Nanobody design against a bacterial ribosomal-protein-alanine acetyltransferase

Target, ribosomal-protein-alanine acetyltransferase: MMELDAKLLSGELTEPSADMEIFIAEDAESVPLGFLHIRLGSDHYNSERHAHISDIVVAPEGEGQGIARLLIERGEEWARSQGFRWVTLNVFSQNVHARAVYKRLGFGEDIIKCFKELN

Starting nanobody, numbered sequentially along the chain: QVQLVESGGGSVQAGGSLRLSCAASGSDITILVAGWYRQAPGKQRELVAAITLSSGTKYADFVKGRFTISRDNAKNTVYLQMNSLKPEDTAVYYCKALILNRDAPRGIAFYWGQGTQVTVSS

Predicted starting complex, target first:
């Protein structure tokens, strides 16, 4: 059975107030399968401060096992505990798989960054 | 195989500065999270600072403002700039990192460095 455990580097810090948290998903043998970094957003969303997922990485051997969902759900729990109504993340437009995962998890897409190579 | 190698420790007078480095060896690796820990004789190991893939940082209260953690992804290296050093900063400093290794069967693992001594004399 896969067990999600919140392993926080900040759990070894003496200060309880944190602008960010790090969650690590592990299997039952404590082998890491992925991590998520969530922080206070640097701007406002819908006229409110928000949480922002800055990093989410799942190991290849953890793909297809819902590790990203578990990490995001844990980050959402943290965001709610901090009093935020909104959580944001960025995803590359060509990452169709991740975008589908985020859509199933209830994320709406808001802003698209466009670029053009100059010759 | 991946190894973390610390360097930059040494002796300095109070008020001085040191820069620690933690270099990850290996091809096709990414440091996902790294942290500096320290352990003084007779004391428990404690987290000093951490940095994430996107360069989010977190500091223990006792070192915030004097130390800065940073990273250079091209060199797979994490740094701890230590300024305004005090005798109570004397300890062995260890690097710990969560590293993605695309050439390994288990792609993500924790690694520890061997430690580097920092001595601050009054």
């Amino acid at each position: 059975m896969m067990e999600l455990d919140a392993k926080l580097l900040s759990g070894e810090l003496t200060e309880p107030s944190a602008d960010m948290e790090i969650f690590i998903a592990e299997d039952a043998e404590s082998v890491p399968l992925g991590f998520l970094h969530i922080r206070l957003g640097s701007d406002h969303y819908n006229s409110e401060r928000h949480a922002h997922i800055s990093d989410i990485v799942v190991a290849p051997e953890g793909e297809g096992q819902g590790i990203a969902r578990l990490l995001i759900e844990r980050g959402e729990e943290w965001a709610r505990s901090q009093g935020f109504r909104w959580v944001t993340l960025n995803v590359f437009s060509q990452n169709v798989h991740a975008r589908a995962v985020y859509k199933r998890l209830g994320f709406g897409e808001d802003i698209i960054k466009c670029f053009k190579e100059l010759n | 195989q991946v190894q973390l190698v610390e360097s930059g420790g040494g002796s300095v007078q109070a008020g001085g500065s040191l820069r620690l480095s933690c270099a990850a060896s290996g091809s096709d690796i990414t440091i996902l999270v790294a942290g500096w820990y320290r352990q003084a004789p007779g004391k428990q190991r404690e987290l000093v600072a951490a940095i994430t893939l996107s360069s989010g940082t977190k500091y223990a209260d006792f070192v915030k403002g004097r130390f800065t953690i940073s990273r250079d992804n091209a060199k797979n290296t994490v740094y701890l700039q230590m300024n305004s050093l005090k005798p109570e900063d004397t300890a062995v400093y260890y690097c710990k990192a969560l590293i993605l290794n695309r050439d390994a069967p288990r792609g993500i693992a924790f690694y520890w460095g061997q430690g580097t001594q920092v001595t601050v004399s009054s």

The complexes are computer models, and every binding outcome is a prediction drawn from them, not a measurement.

Step 1. All told, the Ser54Phe and Lys58Leu variant is predicted to bind far more weakly than the starting design. In the binder's CDR2, Ser54 hydrogen-bonds to target His37 and Asp55, while Lys58 lies along target Ser10, Leu13 and Met20 and forms a salt bridge with Glu21. Hydrocarbon side chains cannot supply that polar chemistry, which may be why the variant finds no reliable placement.

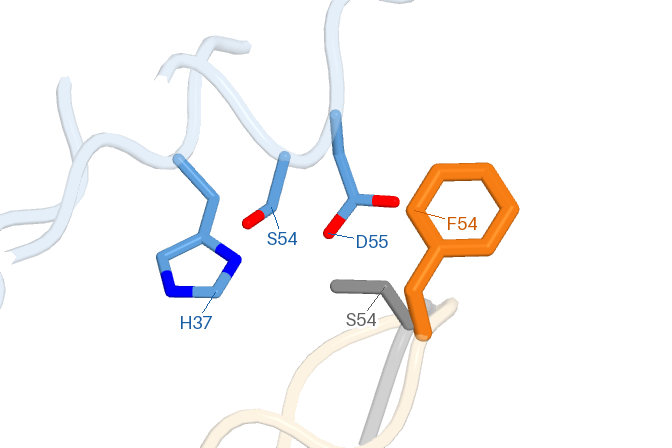
Ser54Phe laid onto the earlier pose near target His37, Ser54 and Asp55, with the old side chain gray, the new one orange and target residues blue. Throughout, dashed lines are the polar contacts of just the one model drawn; some don't hold up in repeat predictions, and the text doesn't count them.

Step 2. Introducing Val33Ala and Ala50Lys sharply decreases predicted affinity. Binder Val33, in CDR1, sits against target Leu9, Ile22 and Phe35, and Ala50, in CDR2, also meets Leu9. The variant does not dock convincingly. One replacement removes hydrophobic bulk and the other brings a long, charged side chain to the same greasy surface, so either could be responsible.

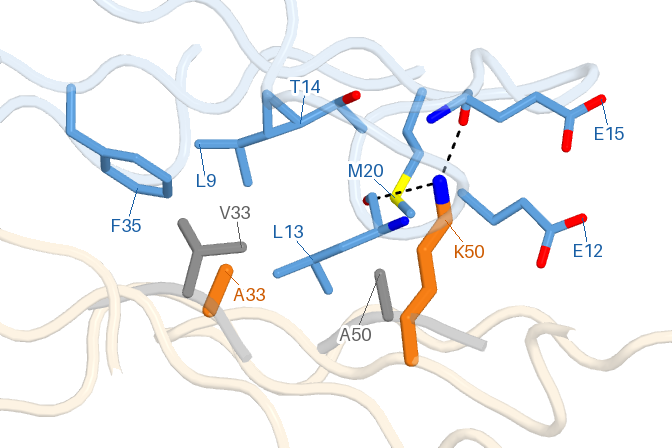
Val33Ala and Ala50Lys with target Leu9, Glu12, Leu13 and Phe35.

Step 3. The affinity computed for Thr52Val with Tyr59His trails that of the incumbent. Binder Thr52, in CDR2, contacts target Ile22 and hydrogen-bonds to His37 and Asp55. Valine has a similar shape but no hydroxyl, and the nanobody adopts a different pose, with Val52 against target Leu4, Phe35 and Val57. Binder position 59 also loses its faint contact with target Leu13. The missing hydroxyl may have helped set the original orientation.

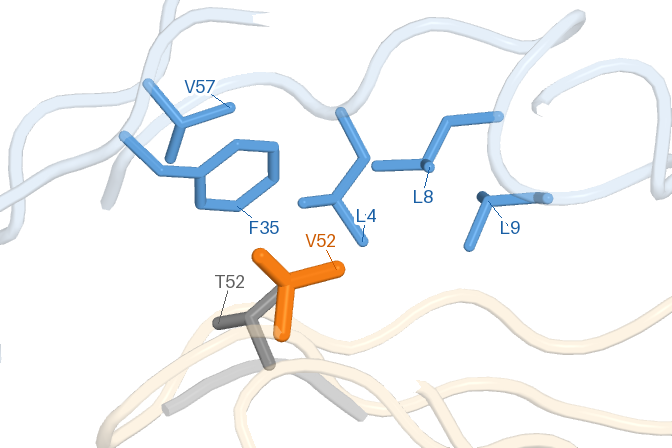
Thr52Val, with the old binder laid onto the new pose, near target Leu4, Phe35 and Val57.

Step 4. The predicted outcome of Gly35Leu and Gly56Tyr is a gain in binding. In the binder's CDR2, Gly56 only grazes target Met20 and His37, whereas Tyr56 rests against His37 and Arg39 and hydrogen-bonds to the arginine. In CDR1, Leu35 brushes target Glu12, where glycine made no lasting contact. Binder Lys58 gains a salt bridge to target Asp19, although Thr52 gives up its hydrogen bonds to His37 and Asp55, and Ser54 its bond to His37. The tyrosine, offering both a broad ring and a hydroxyl, looks the likelier contributor, but is not tested alone. This variant becomes the incumbent.

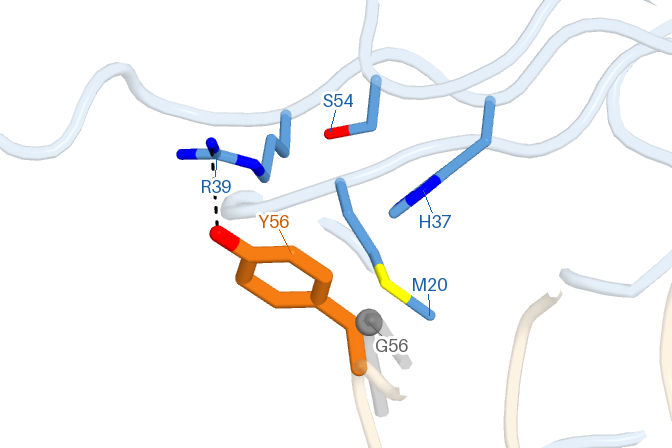
Gly56Tyr with target Met20, His37 and Arg39.

Step 5. All told, the Lys58Thr and Leu98Asp variant is expected to bind far more weakly than the incumbent. Binder Lys58 runs along target Leu13 and Met20 to pair with Asp19, and Leu98, in CDR3, nestles among target Ile24, Pro32 and Phe35. No dependable pose emerges. Threonine lacks the lysine's reach and charge, and aspartate would be costly to bury, so both are plausible liabilities.

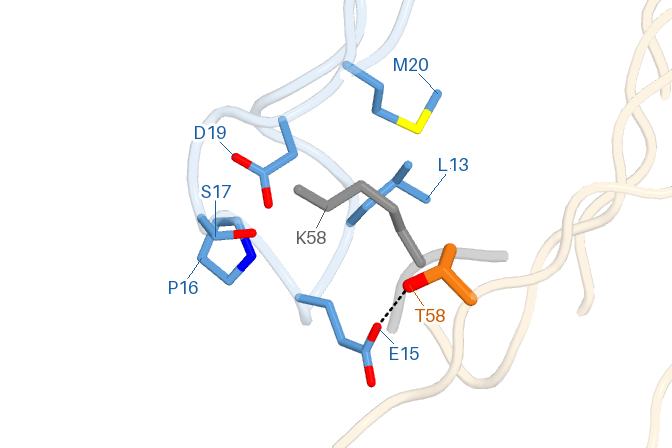
Lys58Thr with target Leu13, Asp19 and Met20.

Step 6. Introducing Leu53Pro and Tyr56Pro into CDR2 greatly lowers modeled affinity. Binder position 53 still leans on target Asp55, but Pro56 abandons His37 and Arg39 and merely skims Met20. Binder Ser54 regains its hydrogen bond to target His37 while losing its backbone bond to Asp55, and Lys58 leaves Asp19 and Met20 for Thr14. Beyond removing the tyrosine, the prolines probably constrain the loop unfavorably.

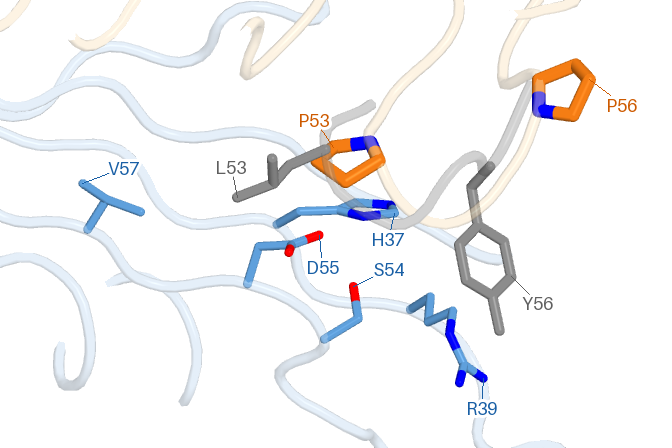
Tyr56Pro and Leu53Pro with target His37, Arg39 and Asp55.

Step 7. The predicted affinity conferred by Leu32Ile and Leu53Tyr falls far below the incumbent's. Binder Leu32, in CDR1, lies against target Phe35 and Val57, and Leu53 against Asp55. The model cannot place the variant with confidence. Isoleucine shifts a branch toward the backbone and tyrosine adds considerable bulk, so either might disturb a close fit.

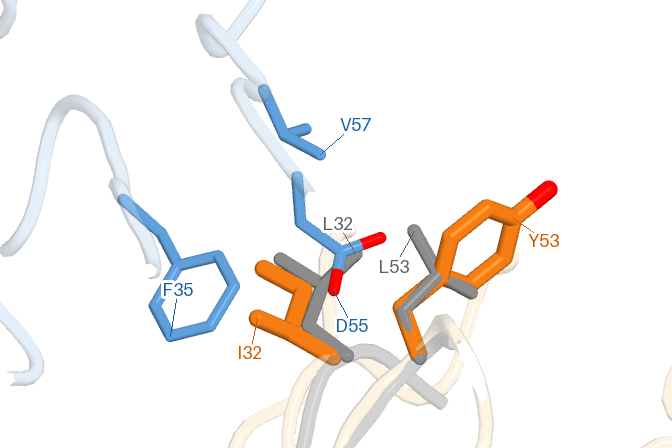
Leu32Ile and Leu53Tyr with target Phe35, Asp55 and Val57.

Step 8. The computed outcome of Leu32Ile and Leu35His is a loss of binding. Binder Ile32 keeps the contacts with target Phe35 and Val57, so isoleucine can be accommodated, which casts suspicion on Tyr53 in the previous step. Binder His35 lightly touches target Leu13 instead of Glu12. Binder Tyr56 trades its hydrogen bond to target Arg39 for one to Asp19, while Leu47 comes away from Glu12 and Lys58 from Leu13. The cost may lie in these indirect shifts.

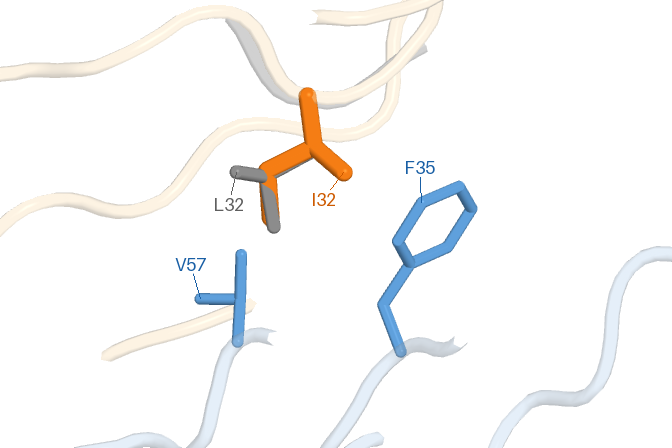
Leu32Ile with target Phe35 and Val57.

Step 9. All told, the Arg102Gln and Ile108Trp variant is predicted to bind much more weakly. Both positions are in the binder's CDR3, where Arg102 only just reaches target Pro60 and Ile108 fits against Pro32, Gly34 and Ala59. The variant has no trustworthy pose. An indole may be too large for the isoleucine's site, although a contribution from the lost charge cannot be excluded.

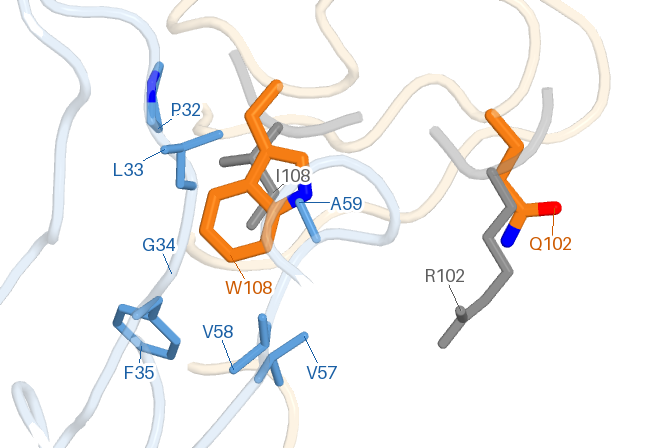
Ile108Trp and Arg102Gln with target Pro32, Gly34 and Ala59.

Step 10. Introducing Ser54Asn and Arg102Trp decreases expected affinity. In the incumbent, binder Ser54 hydrogen-bonds to the backbone of the target's own Ser54 and engages target Asp55 through both side chain and backbone. Asn54 retains only side-chain bonding to Asp55. Binder Trp102 makes no persistent contact, and Thr52 picks up target Met20. Serine's short reach seems better matched to this polar site.

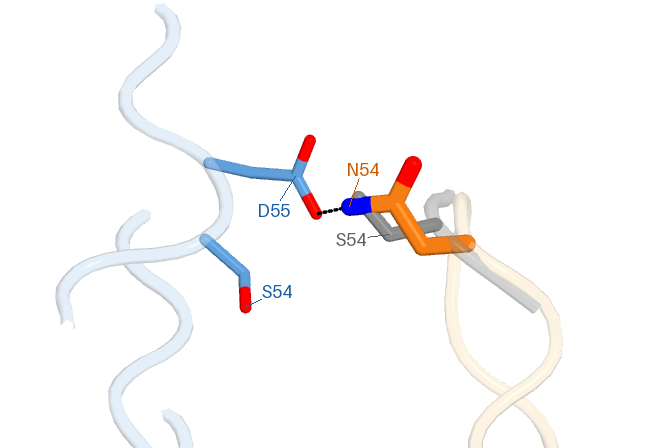
Ser54Asn with target Ser54 and Asp55.

Step 11. The modeled affinity conferred by Leu32Asn and Leu98Ile lags far behind the incumbent's. These binder leucines both meet target Phe35, with Leu32 also contacting Val57, and Leu98 contacting Ile24 and Pro32. No credible complex is obtained. An amide is a poor partner for this nonpolar surface, and isoleucine's different branching may add to the trouble.

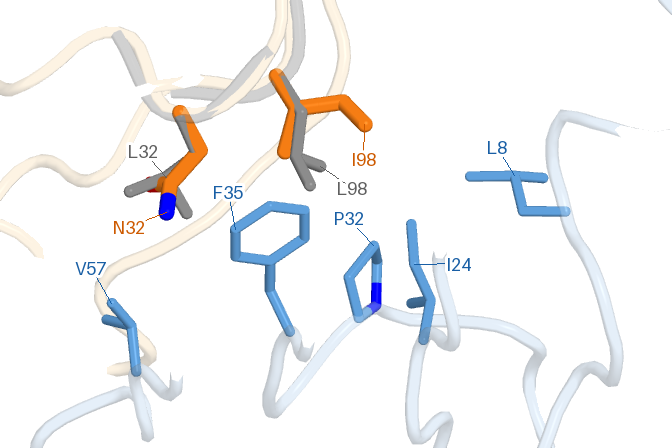
Leu98Ile and Leu32Asn laid onto the earlier pose, with target Ile24, Pro32, Phe35 and Val57.

Step 12. The predicted outcome of Leu35Glu and Leu53Asn is no real change in binding. Binder Asn53 stays against target Asp55 and adds a hydrogen bond to it, while Glu35 contacts target Leu9 instead of brushing Glu12. Binder Val33, Thr52 and Leu100 gain contacts with target Leu9, Met20 and Val57, respectively. However, framework Tyr37 loses its hydrogen bond to target Glu12, and binder Ser54 its backbone bond to Asp55. Gains and losses apparently cancel, and the incumbent stays.

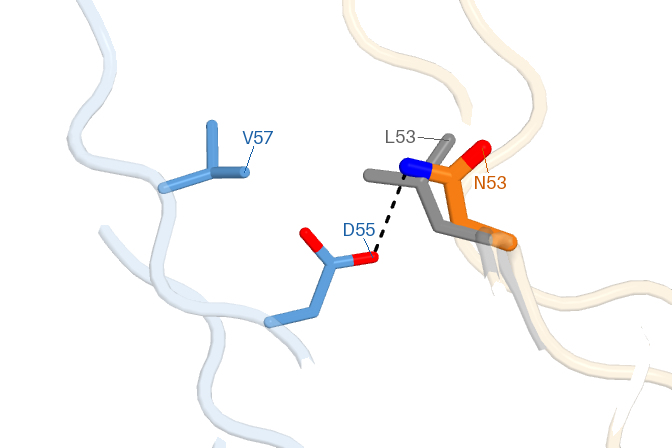
Leu53Asn with target Asp55 and Val57.

Step 13. All told, the Leu98Lys and Ile108Phe variant is computed to bind far more weakly. The original CDR3 side chains both contact target Pro32, within a surface that also includes Ile24, Gly34, Phe35 and Ala59. The variant's placement is uncertain. Lysine brings charge to a hydrophobic site, and phenylalanine, like tryptophan earlier, may be too bulky at binder position 108.

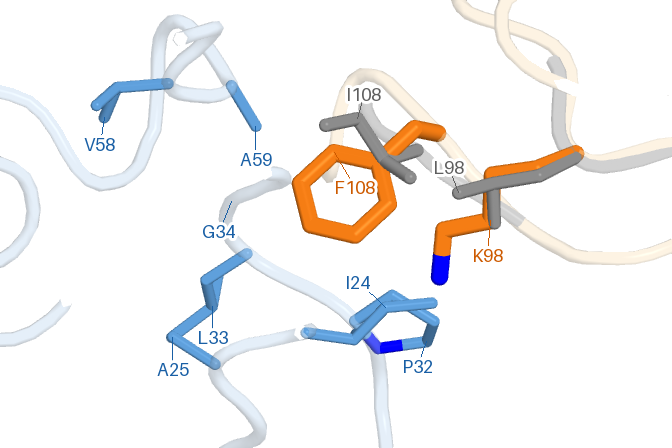
Ile108Phe and Leu98Lys laid onto the earlier pose, with target Ile24, Pro32, Gly34 and Ala59.

Step 14. Introducing Thr52Asn and Arg106Lys steeply reduces predicted affinity. Binder Thr52 now rests against target His37, and Arg106, in CDR3, against Val31. The replacements preserve polarity and charge, respectively, yet the variant fails to settle into a reliable pose. Shape may matter, but the contacts do not explain so large a loss.

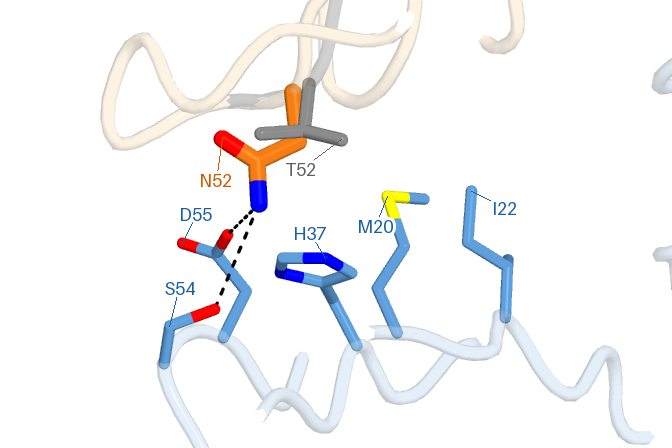
Thr52Asn with target Met20, Ile22, His37 and Asp55.

Step 15. The expected affinity conferred by Ser54Tyr and Lys58Trp trails that of the incumbent. Binder Tyr54 lies against target Asp55 without the serine's hydrogen bonds. Trp58 keeps target Leu13 and reaches Glu15, but gives up Met20 and the salt bridge to Asp19. Aromatic contact seems not to repay the lost polar interactions.

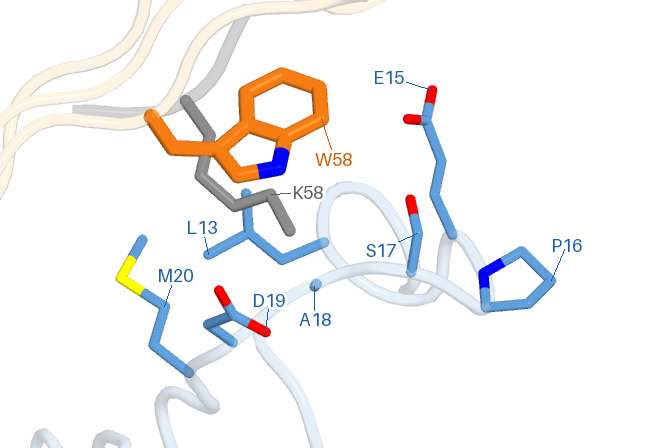
Lys58Trp with target Leu13, Glu15, Asp19 and Met20.

Step 16. The modeled outcome of Lys96Ser and Leu98Lys is a large loss of binding. Binder Lys96, at the base of CDR3, forms a salt bridge with target Glu12 that serine cannot make, and Leu98 covers target Ile24, Pro32 and Phe35. No convincing pose results. Every variant with a charge at position 98 has fared this way, so the salt bridge's own worth remains unclear.

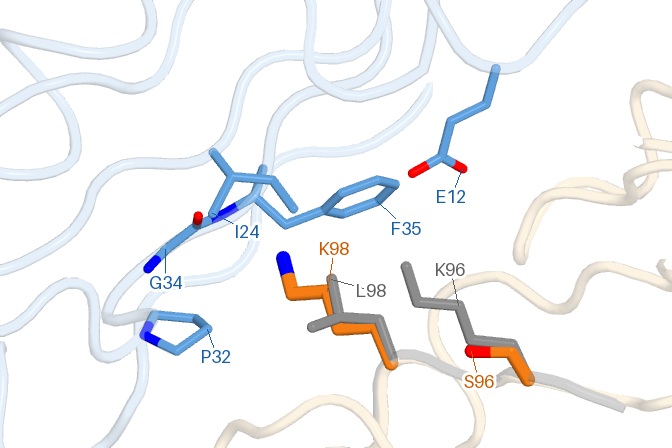
Leu98Lys and Lys96Ser laid onto the earlier pose, with target Glu12, Ile24, Pro32 and Phe35.

Step 17. All told, the Tyr56Gln and Leu98Tyr variant is predicted to bind more weakly. Binder Gln56 still lies against target His37 and Arg39 but lacks the hydrogen bond to the arginine. Tyr98 keeps target Ile24 and Pro32 while exchanging Phe35 for Leu9, and binder Phe110 loses Ile24. The larger ring may crowd its neighbor, though either replacement could account for the decline.

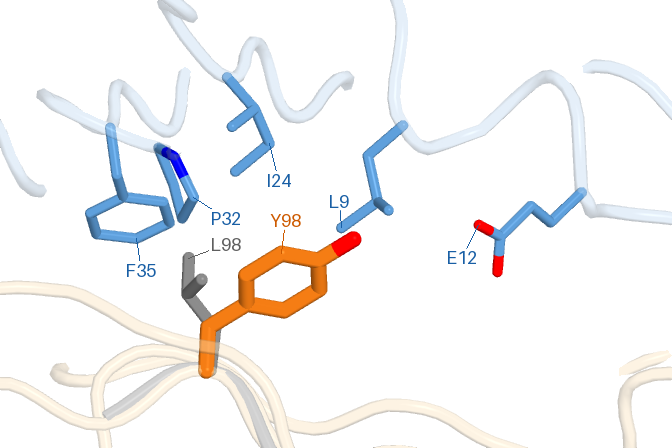
Leu98Tyr with target Leu9, Ile24, Pro32 and Phe35.

Step 18. Introducing Gly107Ser and Ala109Trp into CDR3 increases predicted affinity. Binder Ser107 preserves the glycine's backbone hydrogen bond to target Glu61 and adds another through its hydroxyl. Where Ala109 scarcely reaches target Pro32, Trp109 spreads over Val31 and Pro32. Binder Thr52 also gains contact with target Met20. Both replacements extend the interface with suitable chemistry, so both may contribute, and the variant becomes the incumbent.

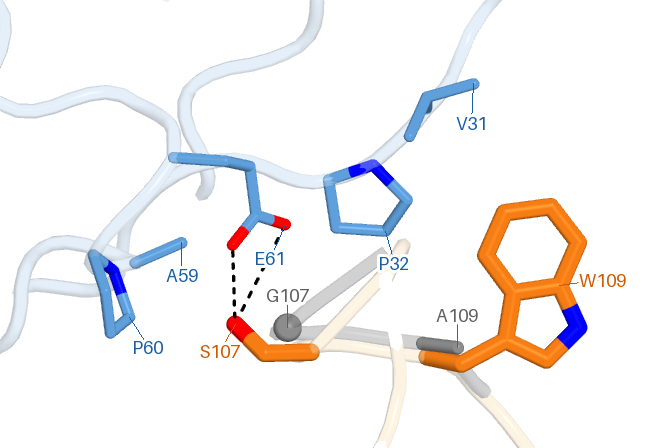
Gly107Ser and Ala109Trp with target Val31, Pro32 and Glu61.

The best design overall carries Gly35Leu, Gly56Tyr, Gly107Ser and Ala109Trp. It is predicted to bind far better than the starting nanobody, with moderate confidence in the modeled interface.

Final nanobody: QVQLVESGGGSVQAGGSLRLSCAASGSDITILVALWYRQAPGKQRELVAAITLSSYTKYADFVKGRFTISRDNAKNTVYLQMNSLKPEDTAVYYCKALILNRDAPRSIWFYWGQGTQVTVSS

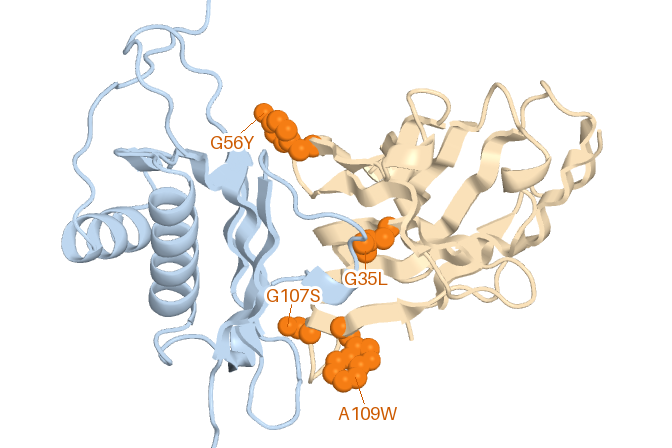
The final complex, with the target pale blue, the binder pale orange and side chains that differ from the start as orange spheres.

Since replacements always come in pairs, preferences at single positions are inferences. The predictions favor a binder that covers the target's hydrophobic surface around Ile22, Ile24, Pro32, Phe35, Val57 and Ala59 with medium-sized aliphatic side chains, here Leu32, Val33, Leu98 and Ile108, supported by Phe110.

Around that core, they favor matched polar partners: binder Ser54 for target Asp55, Lys58 for Asp19, Ser107 for Glu61, and Tyr37 and Lys96 for Glu12. Threonine remains the preferred residue at binder position 52, against target Met20 and His37, while positions 35 and 53 tolerate a polar pair. Large rings appear useful where a tiny residue left target surface uncovered, as with binder Tyr56 on His37 and Arg39, and Trp109 on Val31 and Pro32.

The predictions argue against charge at binder positions 50 and 98, an amide at 32, prolines in CDR2, giving up the polar contacts of Ser54 and Lys58, and aromatic bulk at the already occupied positions 53, 98 and 108.